# Nanobody variants against the mRNA interferase HigB

The target is the mRNA interferase HigB from Cytophagales.

Target sequence: MPKHLVTQNVTKCLLIRYILCNFIAYCISMRIISTSRIIEFYTKHANSKTGLQLFISRIKALKITNLNELRNVANSVDVIGNNRVIFNIQGNNYRLIAVVLVANQTVYIRWIGTHAEYDKINANTI

Starting nanobody: QVQLVESGGGMVQPGGSLRLSCAASGFTFSDAHMSWVRRAPGKGPEWVSVILSDDGETSYADSVEGRFTISRDNAKNTLYLQMNSLKPEDTALYYCARIDEGRYSNSNAYWGQGTQVTVSS

A model of the two together, with the target as the first chain:
Amino acid sequence: MPKHLVTQNVTKCLLIRYILCNFIAYCISMRIISTSRIIEFYTKHANSKTGLQLFISRIKALKITNLNELRNVANSVDVIGNNRVIFNIQGNNYRLIAVVLVANQTVYIRWIGTHAEYDKINANTI
Amino acid sequence: QVQLVESGGGMVQPGGSLRLSCAASGFTFSDAHMSWVRRAPGKGPEWVSVILSDDGETSYADSVEGRFTISRDNAKNTLYLQMNSLKPEDTALYYCARIDEGRYSNSNAYWGQGTQVTVSS
Repeated sequence: MPKHLVTQNVTKCLLIRYILCNFIAYCISMRIISTSRIIEFYTKHANSKTGLQLFISRIKALKITNLNELRNVANSVDVIGNNRVIFNIQGNNYRLIAVVLVANQTVYIRWIGTHAEYDKINANTI
Repeated sequence: QVQLVESGGGMVQPGGSLRLSCAASGFTFSDAHMSWVRRAPGKGPEWVSVILSDDGETSYADSVEGRFTISRDNAKNTLYLQMNSLKPEDTALYYCARIDEGRYSNSNAYWGQGTQVTVSS
């Protein structure tokens, strides 16, 4: 635990910061906010169910330290600014947009839709 | 450079309330996702709450949901945590955190020095 202000013990503050970030990333499973949005979607789009269930499984098992590492564990992903990531689901049939906060081990589902619907939205703001 | 200064901690009895503040500078506050993280004695770090920059969507750890409220005032570059119905297990050093993107390097947060909250009778 930090004993005093950062400016007077830089080495201890840097070590505590490093341990805190790495502990969260490696010890705590990713939380999806919320899986209910995913379930609602595949209830209405049955062809997406298998792909979205696999997505949930894979996200919860992630062990990454940065966003680019998502490319190692998921098909075709686009990492865009401000923690936003675009996932291809069930090949190119569906797209999922999420805000991925690796440091907090949390994934926020912003939007799910068909490829055609994706062309009509702004992935940076939705 | 990024600076985050937490305040508002203190000693309070169980059932009490505190409001934590975090003054931010050195970055465009309204563009940043922000978080509160705490570290209790003898325990690992625990994220407490997050507020997104986009639409201000919030989320909470299960242990604090319904009791804590995160908020932000972009005009004042300030992050808040309203803590109600405090319990002894809420005793911790509370940090304000700015979430970095971490695209190619390790994803981290920028932390303040923390503010101590102690809940005891």

All structures here are computed, and every effect on binding is a prediction, not a measurement.

## CDR3 beside target N66 and N68

The first mutant carries Y104T (numbering is sequential along each chain). In the starting baseline, binder Y104 rests against target N68, and its backbone hydrogen-bonds to target N66. The mutant is a far poorer predicted binder. It yields no reliable model of the complex, so the idea that the aromatic ring supports CDR3 remains a conjecture.

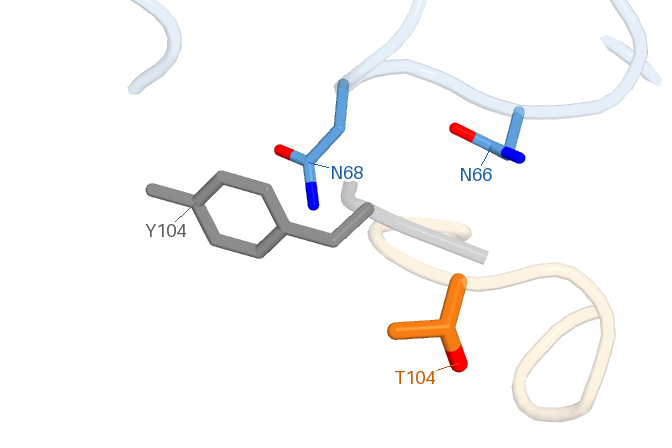
Y104T is shown beside target N66 and N68, with the old side chain gray, the new one orange and target residues blue. Dashes in these pictures mark polar contacts in a single prediction; the description keeps to bonds found in a majority of the models.

## CDR2 and the target's arginines

S53Q replaces a serine that hydrogen-bonds to target N82. The result is a better predicted binder and becomes the baseline. Glutamine keeps that bond and adds one to target R84, so its longer reach probably helps. The pose shifts, and the losses elsewhere include the salt bridge from binder D54 to target R84.

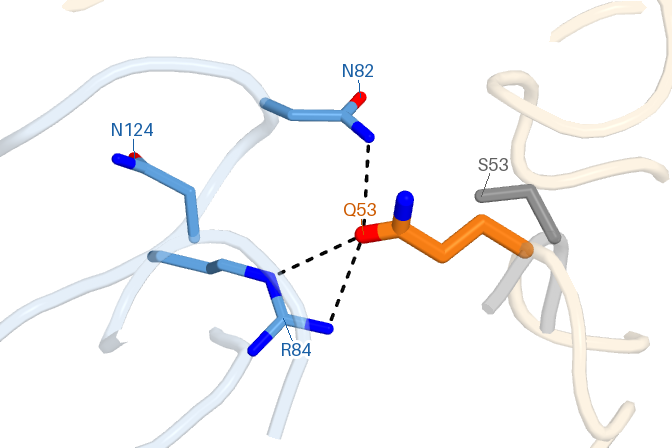
S53Q is shown with target N82, R84 and N124.

Binder E57, which lies against target Y108 and forms a salt bridge with target R110, is changed in E57W. This mutation makes a much poorer predicted binder. Tryptophan touches both residues in a shifted pose but carries no charge, suggesting that bulk cannot replace the ion pair.

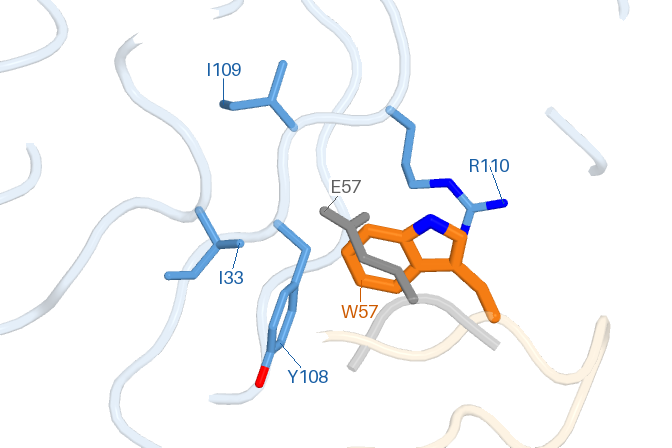
E57W is shown with target I33, Y108, I109 and R110.

## CDR3 near target N83

E101Y removes a glutamate that hydrogen-bonds to target N83 and the backbone of target V102 and A103, while packing against target L101 and V102. The mutant is a poorer predicted binder than the baseline. Tyrosine only grazes target N82, and binder R103 loses its backbone bond to target N68. The ring appears to fit badly where the glutamate sat.

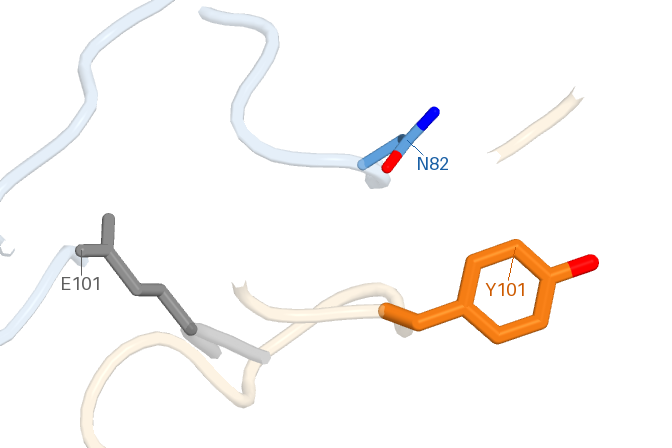
E101Y is shown near target N82, with the old binder superposed on the new pose.

E101D shortens the same glutamate, with its contacts to target N83 and L101 through A103, by one methylene. This mutant is a better predicted binder, and the baseline becomes S53Q+E101D. Aspartate merely brushes target N83, but the pose adjusts, and the backbones of binder D100, G102 and R103 gain hydrogen bonds to target N83, L67 and N68, respectively. Binder R103 also leaves the vicinity of the like-charged target R71. The benefit plausibly comes from how the surrounding loop settles.

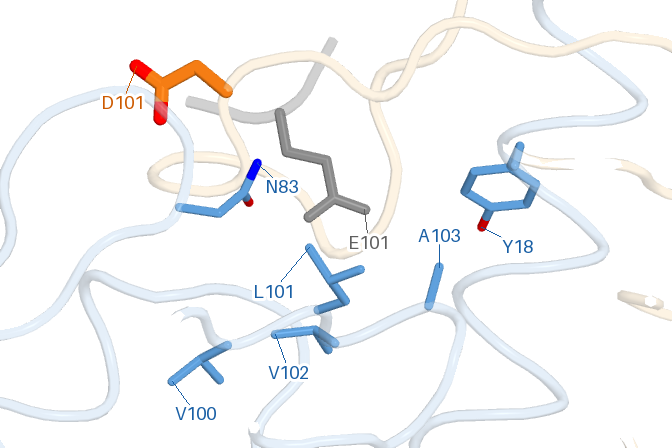
E101D is shown with target Y18, N83 and V100 through A103.

## Strand contacts at target Y108 and L101

In CDR2, S59L alters a serine that both touches and hydrogen-bonds to target Y108. A far poorer predicted binder results. Leucine lies against target I33 and T106 instead, and these contacts apparently do not compensate for losing a small polar partner for the tyrosine.

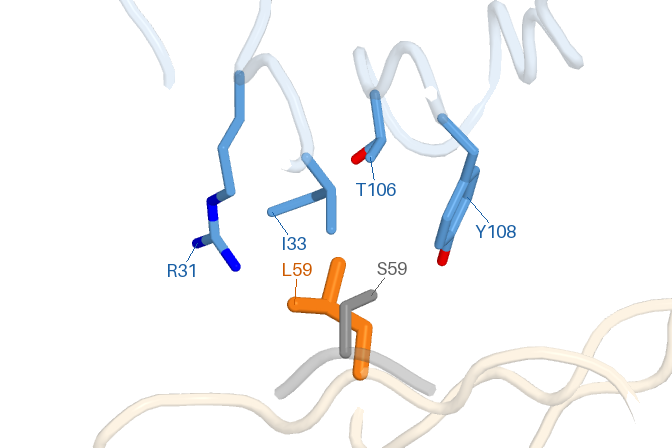
S59L is shown with target R31, I33, T106 and Y108.

In CDR3, I99E exchanges an isoleucine that packs against target L101. The mutant is a much poorer predicted binder. Glutamate still touches that leucine, reaches target A103 and hydrogen-bonds to the target backbone from V102 to N104, while binder G102 and R103 lose backbone bonds to target L67 and N68. Burying a charge at a hydrophobic contact and disturbing the loop may cost more than the new bonds return.

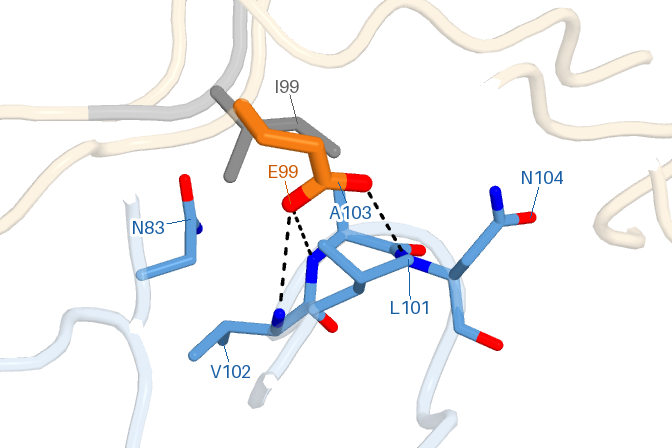
I99E is shown with target N83 and L101 through N104.

## Polar contacts around target L67 and N82 to R84

G102N adds a side chain to a CDR3 glycine whose backbone hydrogen-bonds to target L67 and N83. The mutant is a comparable predicted binder, and the baseline keeps glycine. Asparagine preserves the bond to target L67 and leans on target N66. Binder D101 gains contacts while binder R103 loses a bond, so the changes may roughly cancel.

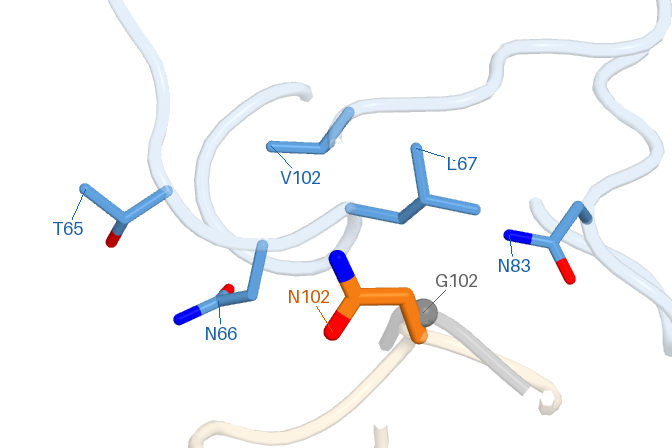
G102N is shown with target T65, N66, L67, N83 and V102.

Q53S restores the starting residue where glutamine hydrogen-bonds to target N82 and R84. The reversion is a poorer predicted binder, so glutamine stays. Serine bonds only to target N82. Binder D54 and D55 regain salt bridges to target R84 and R110 without making up the difference, which supports the inference that spanning both partners from position 53 matters.

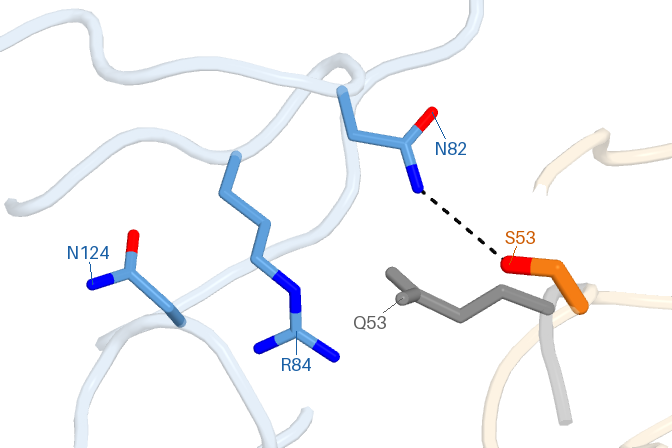
Q53S is shown with target N82, R84 and N124.

D100N neutralizes a CDR3 aspartate whose backbone hydrogen-bonds to target N83. It gives a better predicted binder and joins the baseline. The backbone bond persists, binder D101 now bonds to the backbone of target N82, and binder N108 meets target A103. The mutated residue's own contacts do not explain the gain; removing one of two adjacent negative charges may let the loop seat differently.

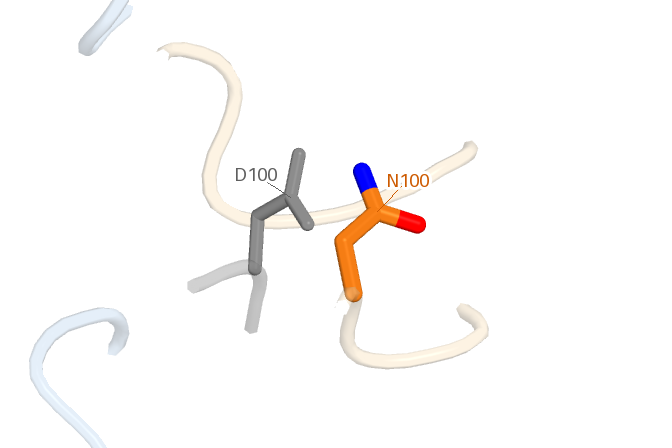
D100N is shown with no target residue near enough to be drawn.

In this background, D101E lengthens the aspartate that bonds to the backbone of target N82. The longer acid makes a poorer predicted binder. Glutamate rests on target G81 and N82, and binder N100 and G102 both lose their backbone bonds to target N83. Together with the tyrosine mutant, this suggests that a short side chain at position 101 best accommodates the neighboring backbone.

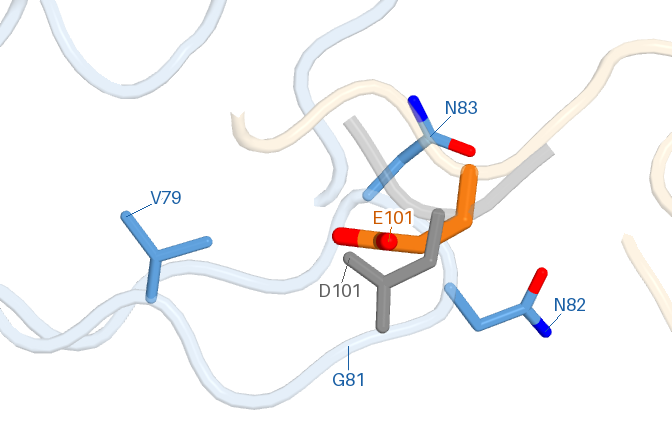
D101E is shown with target V79, G81, N82 and N83.

## CDR1 and CDR2 over target V99

H33N changes a CDR1 histidine that packs against target N82 and V99 and hydrogen-bonds to the backbone of the former. Relative to the baseline, the mutant is a far poorer predicted binder. Asparagine makes only glancing contact with target N82, N83, V99 and L101, and binder W47 loses its hold on target A103. The smaller amide seems unable to supply the ring's combination of packing and hydrogen bonding.

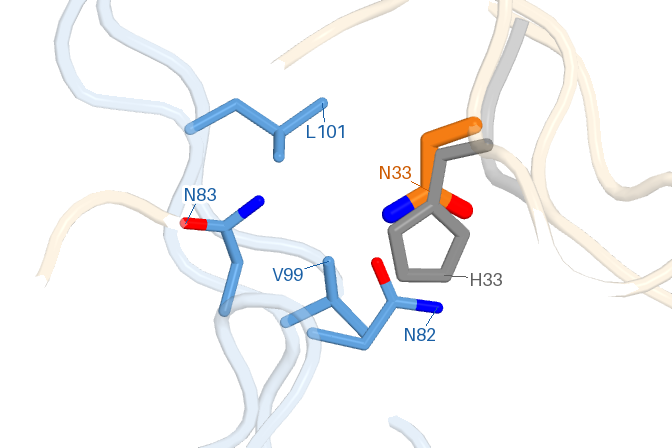
H33N is shown with target N82, N83, V99 and L101.

L52Y replaces the CDR2 leucine nestled against target V99, Y108 and R110. This is a much poorer predicted binder. Its placement on the target is too uncertain to assign contacts, though a larger, more polar ring may crowd the site.

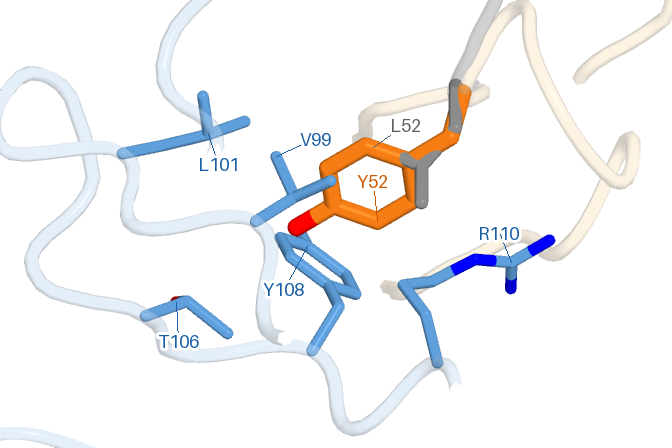
The L52Y mutant is superposed on the baseline pose, beside target V99, L101, T106, Y108 and R110.

L52V puts a shorter, β-branched residue in place of the same leucine on target V99, Y108 and R110. It too is a far poorer predicted binder. Valine retains only target Y108, and binder W47 parts from target A103 as the pose moves. Hydrophobicity alone seems insufficient, and the site probably needs leucine's length and shape.

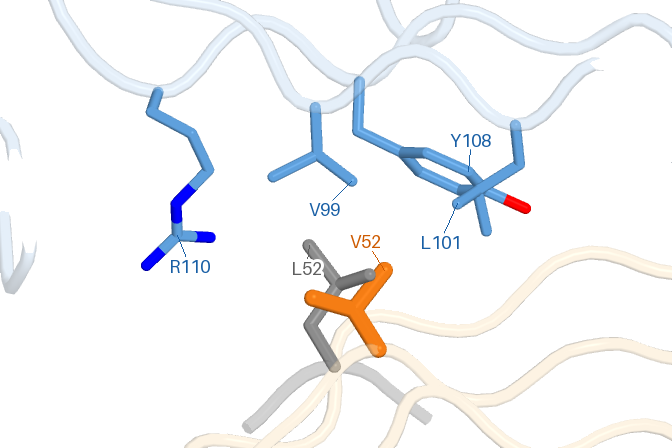
L52V is shown with target V99, L101, Y108 and R110.

H33S substitutes serine for the histidine that contacts target N82 and V99. The outcome is a much poorer predicted binder. Serine has no persistent contact with the target, and binder D31, Q53 and D101 lose hydrogen bonds to target N82 or R84. As with asparagine, the missing ring appears to unsettle contacts beyond its own.

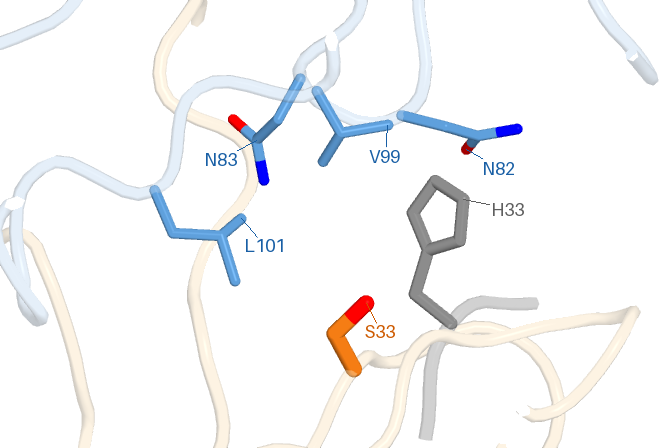
H33S is shown with target N82, N83, V99 and L101.

## The interface as a whole

The best design is S53Q+D100N+E101D, a far better predicted binder than the starting nanobody, with a confidently modeled interface.

Its sequence: QVQLVESGGGMVQPGGSLRLSCAASGFTFSDAHMSWVRRAPGKGPEWVSVILQDDGETSYADSVEGRFTISRDNAKNTLYLQMNSLKPEDTALYYCARINDGRYSNSNAYWGQGTQVTVSS

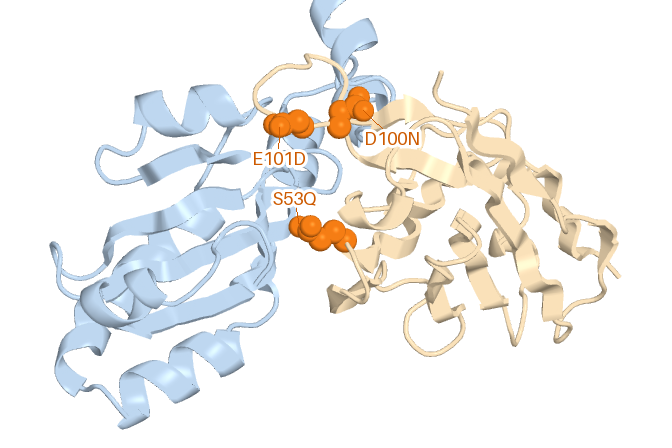
The final complex is shown with the target pale blue, the binder pale orange and the side chains of S53Q+D100N+E101D as orange spheres.

The predictions favor closely fitted side chains over the target's strands: the ring of binder H33 between target N82 and V99, binder L52 against target V99, Y108 and R110, and hydrophobic binder I99 on target L101. Around these, they favor an acid at binder position 57 for target R110, a small hydroxyl at 59 for target Y108, and a glutamine at 53 that reaches target N82 and R84.

Much of CDR3 engages through its backbone, where the predictions prefer neutral asparagine at 100 and short aspartate at 101, accept glycine or asparagine at 102, and favor keeping tyrosine at 104. They argue against shrinking binder residue 33, resizing 52, placing larger hydrophobic residues at 57 or 59, putting an acid at 99, or enlarging 101, even when the replacement makes new contacts of its own.